Side-chain swaps in a minibinder against Heat shock cognate 70

A tyrosine near the end of a helix marks one edge of the site on Heat shock cognate 70, the target of this 88-residue minibinder. Every structure and binding change here is computed, not measured.

Target sequence: MVSEAEKYKNEDEAQKQRIGAKNALESYAYNMKSTMEDDKMKNKVSEDARKTVIDKCAEAVDWLDKNQTAEKDEFEYQHKKLEKVCQPIITKLYQAGGTPEGGMPSGMPGGGMPVGFAGTT

Starting binder: SNSSSKKKKKKIARKLLIILPKIKEKLRNLLDEIDEEIEELAEEDGDDDAARARARRLRQRATNKKIYIRQALVIIPQIQIYLILLII

Backbone model:
């Protein structure tokens, strides 16, 4: 049905996608952890929120170490799960910074998109 | 000049912060659409070798697009934080 050469090419493409999803999760987790550890953030984000992001990012890295052979969809699930934790904290940072009338409120009209998109990851 | 420039940068940053979640969701939807395209191309085991070779090349290009889209999704929250820090 599929030649042996074609079979190996298909496996290479699947592995490329899997590694791409793994690297995206890893980069996201390390970048977000490093950002929240930066001294610039200490006065701008509550200590509880910083700790939550740092801990969840570290959990994701630990999960990656223990699940290096996971499927692409598992890496994507873990990535979305981590985003659901981190994104609200980023949003609160903006709201606490004092642009309540023009910023990223959940109250944007039907022409806005943040509530539906932010909530569906 | 510095005061006026900072106000303009903040105004632009606020507009970008409204748009970025829309871009993020569009990129995620694009990943799903590309997955459907890859599945459709896998079903094009047509009558001739030229058609199959073309479908395989298109699948490879689609796979590469997904890699770039994932990289973009990783960067968006960093852009959001940078823009917020310009405002606050």
């Amino acid at each position: 049905m599929v030649s042996e050469a074609e079979k190996y090419k298909n496996e290479d493409e699947a592995q490329k996608q899997r590694i791409g999803a793994k690297n995206a999760l890893e980069s996201y987790a390390y970048n977000m952890k490093s950002t929240m550890e930066d001294d610039k953030m200490k006065n701008k984000v509550s200590e509880d929120a910083r700790k939550t992001v740092i801990d969840k990012c570290a959990e994701a890295v630990d999960w990656l170490d223990k699940n290096q052979t996971a499927e692409k969809d598992e890496f994507e699930y873990q990535h979305k799960k981590l985003e659901k934790v981190c994104q609200p904290i980023i949003t609160k940072l903006y709201q606490a910074g004092g642009t309540p009338e023009g910023g990223m409120p959940s109250g944007m009209p039907g022409g806005g998109m943040p509530v539906g998109f932010a909530g569906t990851t | 000049s510095n005061s006026s420039s900072k106000k303009k940068k903040k105004k632009i940053a606020r507009k970008l912060l409204i748009i970025l979640p829309k871009i993020k969701e569009k990129l995620r939807n694009l990943l799903d659409e590309i997955d459907e395209e890859i599945e459709e191309l896998a079903e094009e085991d047509g009558d001739d070798d030229a058609a199959r070779a073309r479908a395989r090349r298109l699948r490879q290009r689609a796979t590469n697009k997904k890699i770039y889209i994932r990289q973009a999704l990783v960067i968006i929250p960093q852009i959001q934080i940078y823009l917020i820090l310009l405002i606050i």

The binder's second helix runs along the site, from target E6 and K9 to a nonpolar patch around target I90, L93 and that tyrosine, Y94. Its first helix rests L17 on target Y94 and pairs K24 and R28 with target E83. Each variant is made from the parent, the best design so far, and compared with it.

The L17M+E25L+R28H+R59N variant's predicted grip on the target is far looser than before. Binder M17 still meets target Y94, and position 25 remains out of contact. However, H28 loses the salt bridge to target E83, N59 loses the hydrogen bond to target N10, and the binder sits differently. The shorter side chains may fall short of their partners, though no swap is isolated.

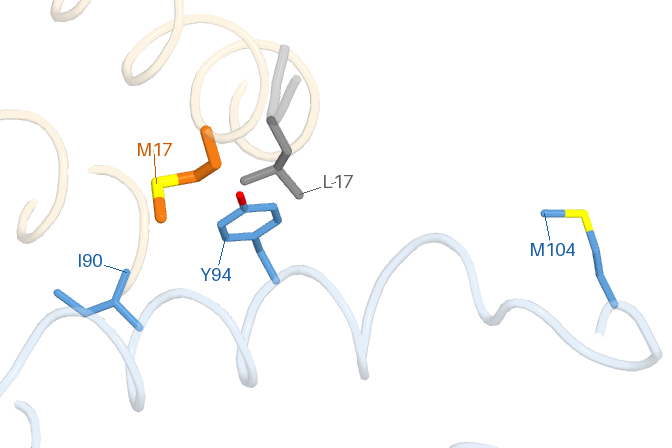
L17M near target I90, Y94 and M104, with the old side chain gray, the new one orange and target residues blue. Throughout, dashed lines are the polar contacts of just the one model drawn; the discussion ignores those that don't recur across predictions.

With I88A, the binder likely ranks below the parent. The terminal isoleucine lies against target K44, L93 and G97, whereas alanine reaches only K44. The binder shifts, bringing its Q80 onto target I90 but breaking the hydrogen bond from its K66 to target Q17. Nonpolar bulk probably helps seat this end.

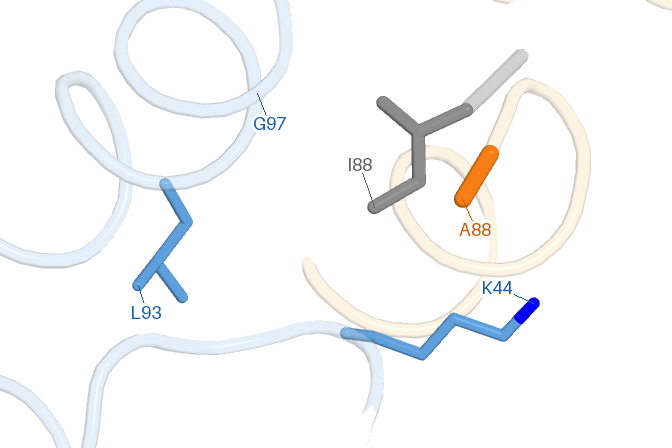
I88A beside target K44, L93 and G97.

Here L17E+P21I+K24R+I38V sharply lowers predicted binding. In the parent, L17 touches target Y94, K24 pairs with target E83, I38 grazes target Q17 and P21 has no regular partner. The variant cannot be placed reliably, so its contacts are unknown. A carboxylate replacing leucine against an aromatic ring is one plausible cost.

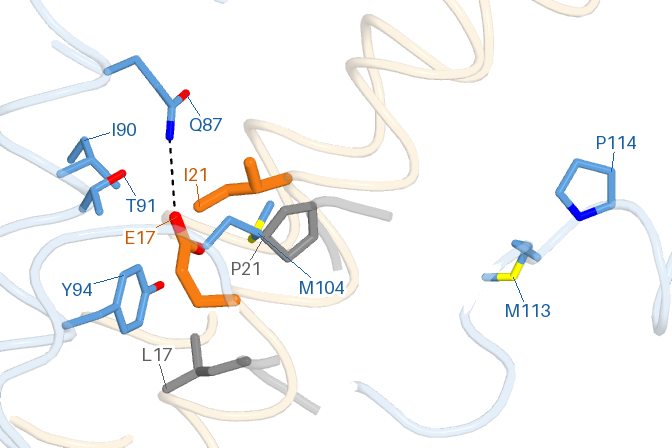
L17E+P21I with target Q87, I90, T91 and Y94.

The I18K variant's modelled grip is about as tight as before. Neither side chain at this first-helix position holds a target contact. Elsewhere, binder K24 gains a hydrogen bond to target Q87 and binder K66 a salt bridge to target E76, without evident benefit. The starting design remains the parent.

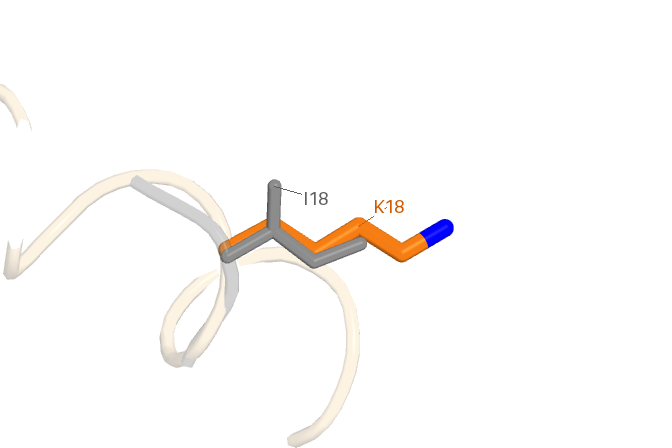
I18K, with the old binder overlaid on the new pose.

With L17V+Q60M+K66L+R70E, the binder likely ranks far below the parent, and its placement is uncertain. The parent's L17 meets target Y94, Q60 meets target E13, K66 hydrogen-bonds to target Q17, and R70 lies across target A21 and A24 while pairing with E76. Reversing the charge at binder position 70 could turn that attraction into repulsion, although the other swaps may contribute.

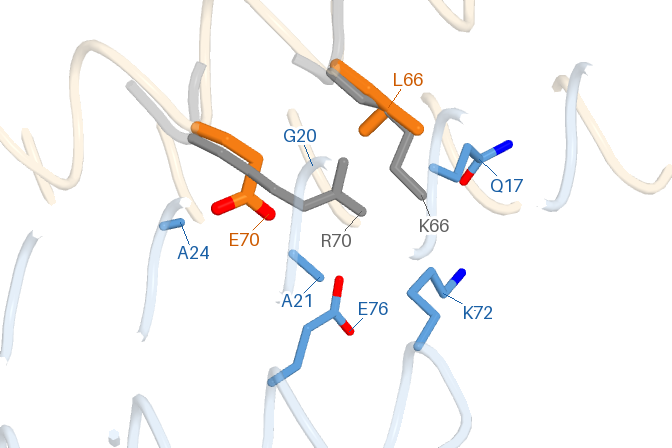
K66L+R70E overlaid on the earlier pose, near target Q17, A21, A24, K72 and E76.

Here T63V raises predicted binding. Threonine, on the second helix, sits against target K16 and Q17 and hydrogen-bonds to Q17. Valine has a similar shape with a methyl in place of the hydroxyl, so it keeps the packing and gives up the bond. Binder R59 also gains a salt bridge to target E13. That pairing, or the lower cost of burying a methyl, may explain the gain. T63V is carried forward.

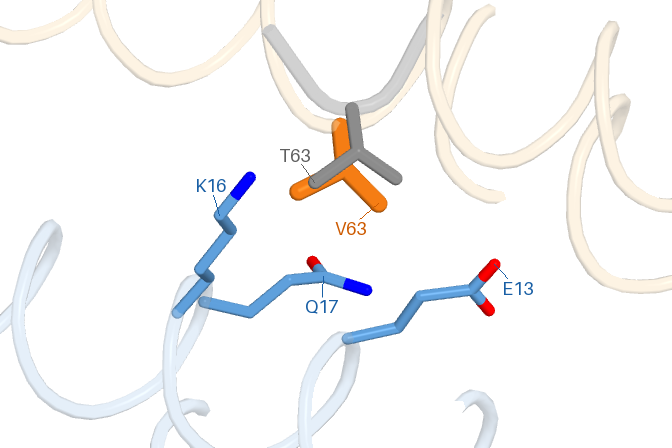
T63V beside target E13, K16 and Q17.

The R28E variant's predicted grip is much looser than before. Binder R28 lies along target K80, despite their like charges, and forms a salt bridge with target E83. Glutamate keeps neither contact, and the binder adopts a different pose. Repulsion from E83 plausibly outweighs any attraction to K80.

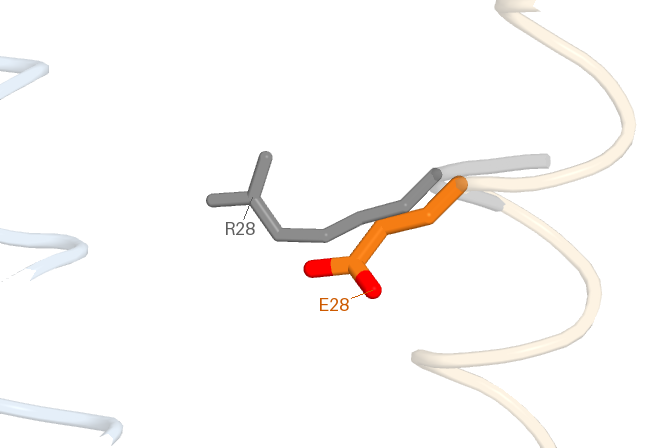
R28E, with the old binder superimposed on the new pose.

With L17F+R52N+K66E+P77F, the binder likely ranks far below the parent. No dependable arrangement emerges. The swaps remove the positive charges that pair R52 with target E6 and K66 with target E76. They also put large rings where L17 meets target Y94 and P77 meets target Y28 and M32. Charge mismatch, crowding or both could be responsible.

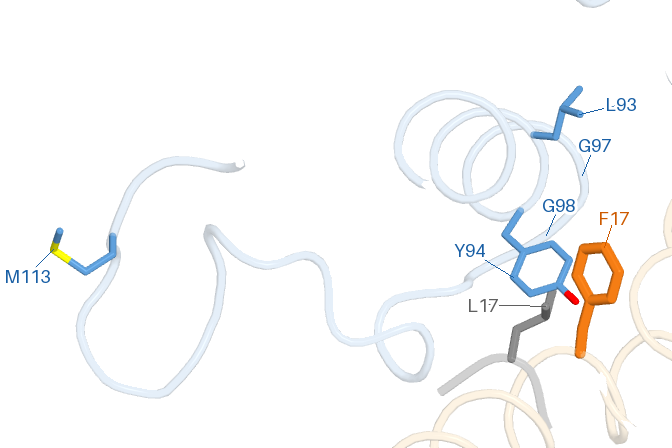
L17F near target L93, Y94 and G97.

Here R28F+R70L+Q78N+I84V greatly lowers predicted binding and leaves the pose unresolved. Nonpolar replacements cannot reproduce the arginines' salt bridges to target E83 and E76. The other swaps shorten Q78, which hydrogen-bonds to target T35, and I84, which nestles against target I90, L93 and Y94. Their separate costs are unknown.

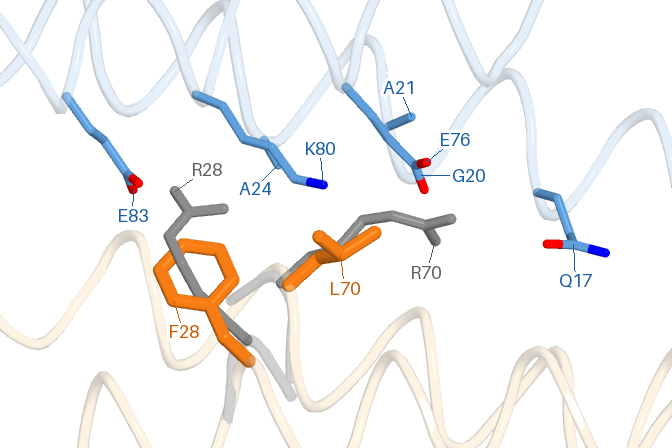
R28F+R70L overlaid on the earlier pose, near target A21, A24, E76, K80 and E83.

The K24R variant's computed grip is tighter than before. In this parent, K24 on the first helix hydrogen-bonds to target Q87. Arginine keeps that bond and also lies against Q87, so its broad, flat guanidinium group may supply useful extra surface. Binder Q80 gains contact with target I90, while binder I81 leaves target M32. K24R joins T63V in the parent.

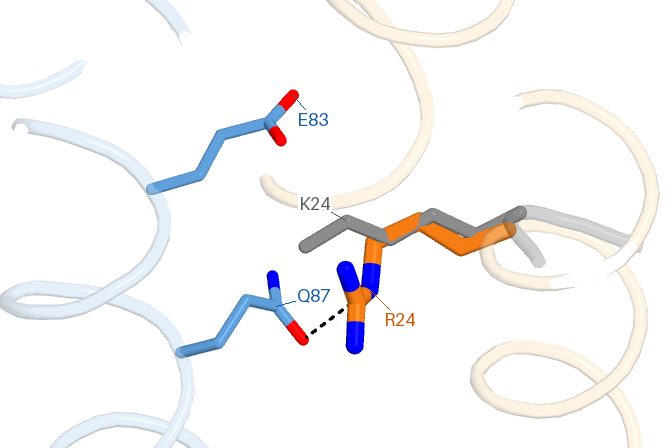
K24R beside target E83 and Q87.

With R28T+E39K+E40A+Q60S, the binder likely ranks below the parent. T28 loses the arginine's contacts with target K80 and E83, positions 39 and 40 stay off the interface, and S60 only brushes target E13. The links from binder D35 to target K72 and binder K66 to target Q17 also break. Losing R28 is a reasonable suspect, though not an isolated one.

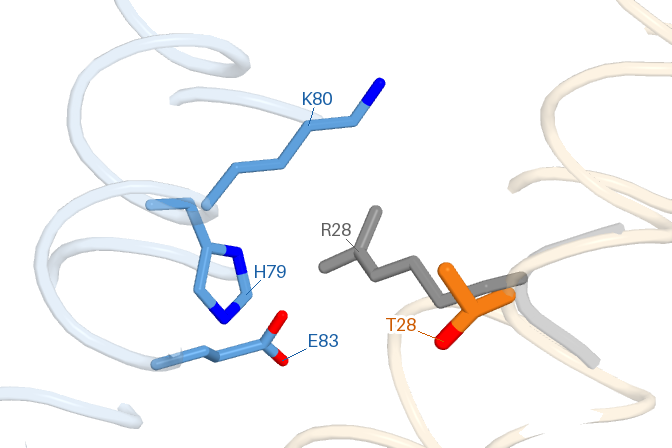
R28T near target H79, K80 and E83.

Here R28K sharply lowers predicted binding. Lysine preserves the charge that pairs with target E83, yet the binder no longer has a trustworthy placement. Arginine's reach and multiple hydrogen-bond donors may therefore matter as well as its charge. The contacts do not explain why this conservative swap fares worse than the variant containing R28T.

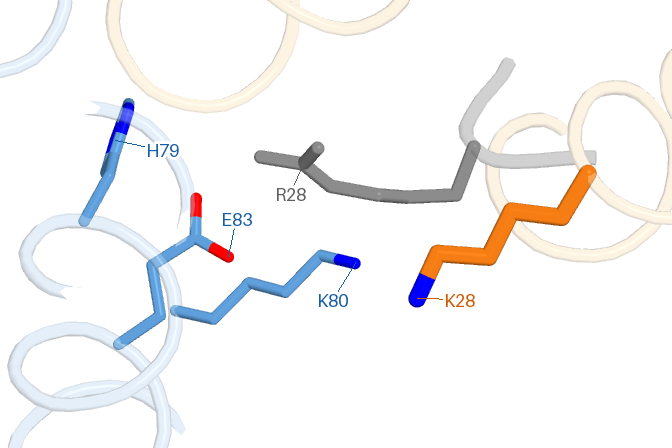
R28K near target H79, K80 and E83.

The R14Q variant's expected grip is essentially unchanged. Arginine on the first helix only grazes target Y94, and glutamine makes no lasting contact, so there seems little to lose. Binder I81 regains target M32, but the swap is not kept.

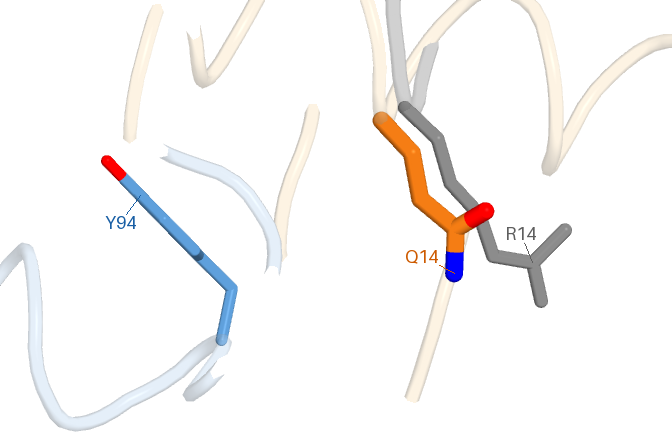
R14Q beside target Y94.

With R56N, the binder likely ranks alongside the parent. Early in the second helix, arginine leans on target K9 and hydrogen-bonds to target N10, while asparagine touches and bonds to target E6 instead. Binder R14 and I81 pick up target Y94 and M32, respectively. The exchange appears roughly even, and R56 stays.

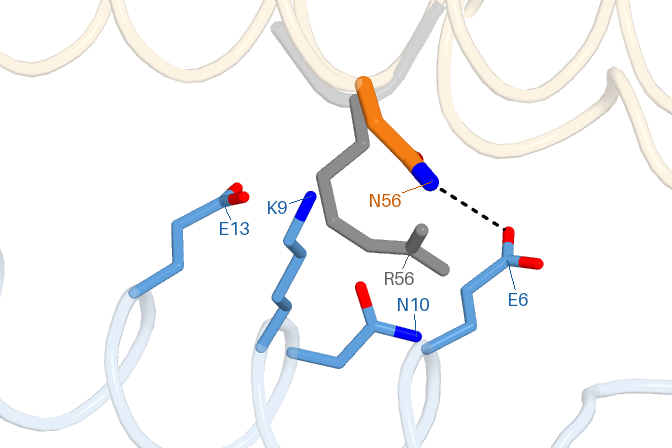
R56N among target E6, K9, N10 and E13.

Here Q80R greatly lowers predicted binding. Binder Q80, late in the second helix, hydrogen-bonds to target Q87 and rests against target I90. With arginine, the complex cannot be modelled confidently. A longer, charged side chain may be hard to accommodate beside the nonpolar I90.

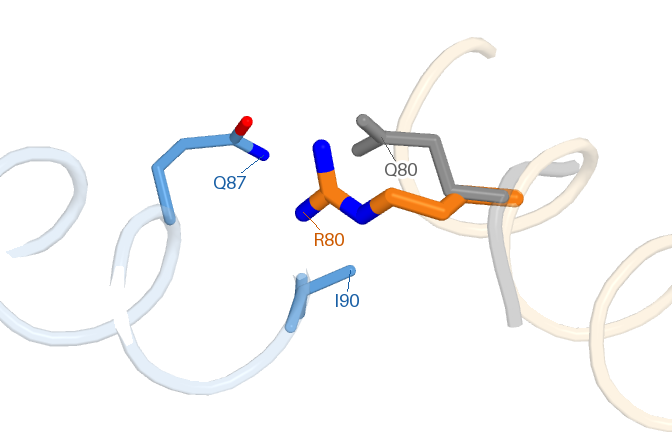
Q80R overlaid on the earlier pose, beside target Q87 and I90.

The R56K variant's predicted grip is no tighter or looser to speak of. Lysine reproduces arginine's packing against target K9 and its hydrogen bond to target N10. Together with R56N, this suggests a tolerant position. The parent is unchanged.

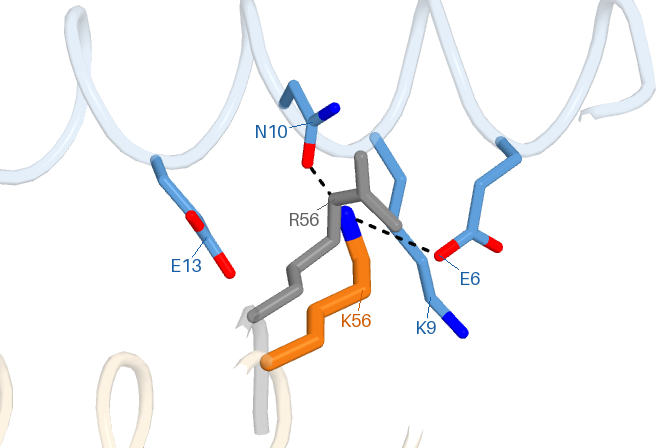
R56K among target E6, K9, N10 and E13.

With I18K+R56E+P77S+I81A, the binder likely ranks above the parent. K18 now reaches target Y94, and E56 forms a salt bridge with target K9, where a positive side chain sat before. S77 meets target S27 and Y28 instead of Y28 and M32, while A81 trades target T35, M41 and I90 for N31. The binder shifts, setting its R14 against target Y94 and G97 and its P21 against target Q87. Binder R28 escapes the nearby charge of target K80, although binder R24 stops packing against target Q87 and binder D35 loses target K72.

Better charge matching, removal of a helix-straining proline and a smaller residue at 81 could all help. I18K alone is neutral in the starting design, and no single swap can take the credit. All four are carried forward.

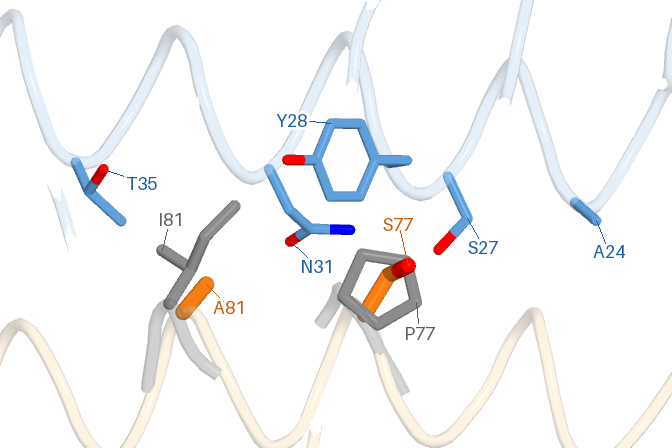
P77S+I81A near target S27, Y28, N31 and T35, with the old binder overlaid on the new pose.

Here Q60S keeps predicted binding about steady. Glutamine and serine both only skim target K9 and E13, so side-chain length probably matters little at this second-helix position. The parent keeps Q60.

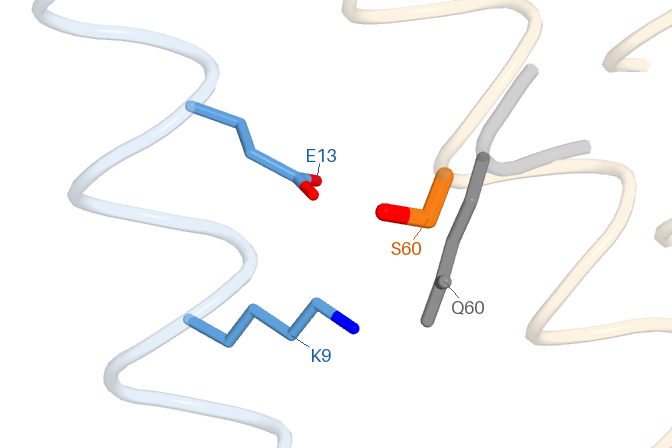
Q60S beside target K9 and E13.

The K18W+R28N+R70V+I87Y variant's modelled grip is far looser than before. W18 spreads over target Y94, Q95 and P100, but Y87 loses isoleucine's hold on target L93 and Y94. N28 makes a hydrogen bond to target E83 in place of the salt bridge. V70 retains only target G20, giving up Q17, A21, K72 and the salt bridge to E76. The shifted binder pairs its D32 and D35 with target K80 and K72, yet sheds further contacts with target Q17 and Q87. The missing arginines plausibly account for much of the loss, though the swaps are not separated.

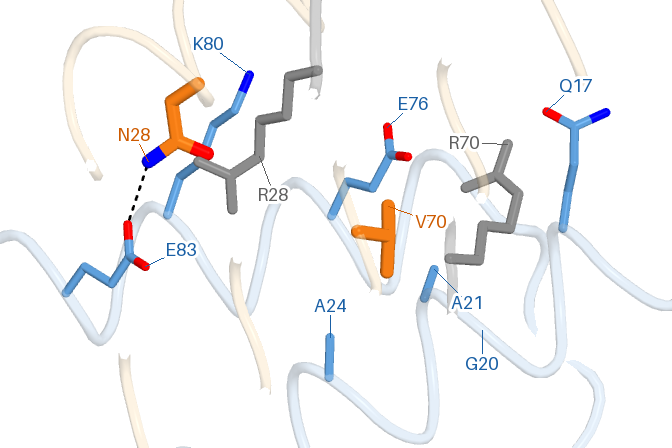
R28N+R70V near target Q17, G20, E76, K80 and E83.

The best design overall carries I18K+K24R+R56E+T63V+P77S+I81A and is predicted to bind far better than the start.

Final binder: SNSSSKKKKKKIARKLLKILPKIREKLRNLLDEIDEEIEELAEEDGDDDAARARAERLRQRAVNKKIYIRQALVIISQIQAYLILLII

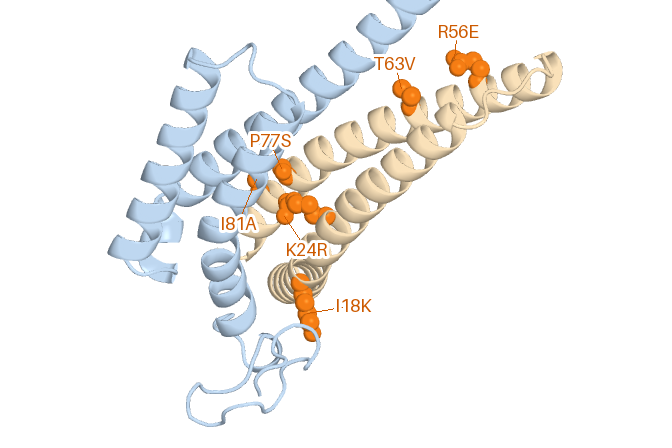
The final complex, with the target pale blue, the binder pale orange and side chains that differ from the start as orange spheres.

The predictions favor arginines at binder positions 24 and 28, facing target E83, and even lysine substitutes poorly at 28. They also appear to favor binder R70, stretched over target G20 and A21 toward E76, though that evidence comes only from combined swaps. Nonpolar side chains suit the patch around target I90, L93 and Y94, which binder L17, I84, I87 and I88 cover, with the clearest support for bulk at 88. Along the second helix, valine is preferred to threonine at 63, and neutral glutamine to arginine at 80. Small residues at 77 and 81, lysine at 18 and glutamate at 56, opposite target K9, are favored as a group.

Binder positions 14, 18, 56 and 60 tolerate the single swaps tried. The predictions argue against replacing binder R28, removing the positive charge at 66 or 70, putting arginine at 80 or trimming I88 to alanine.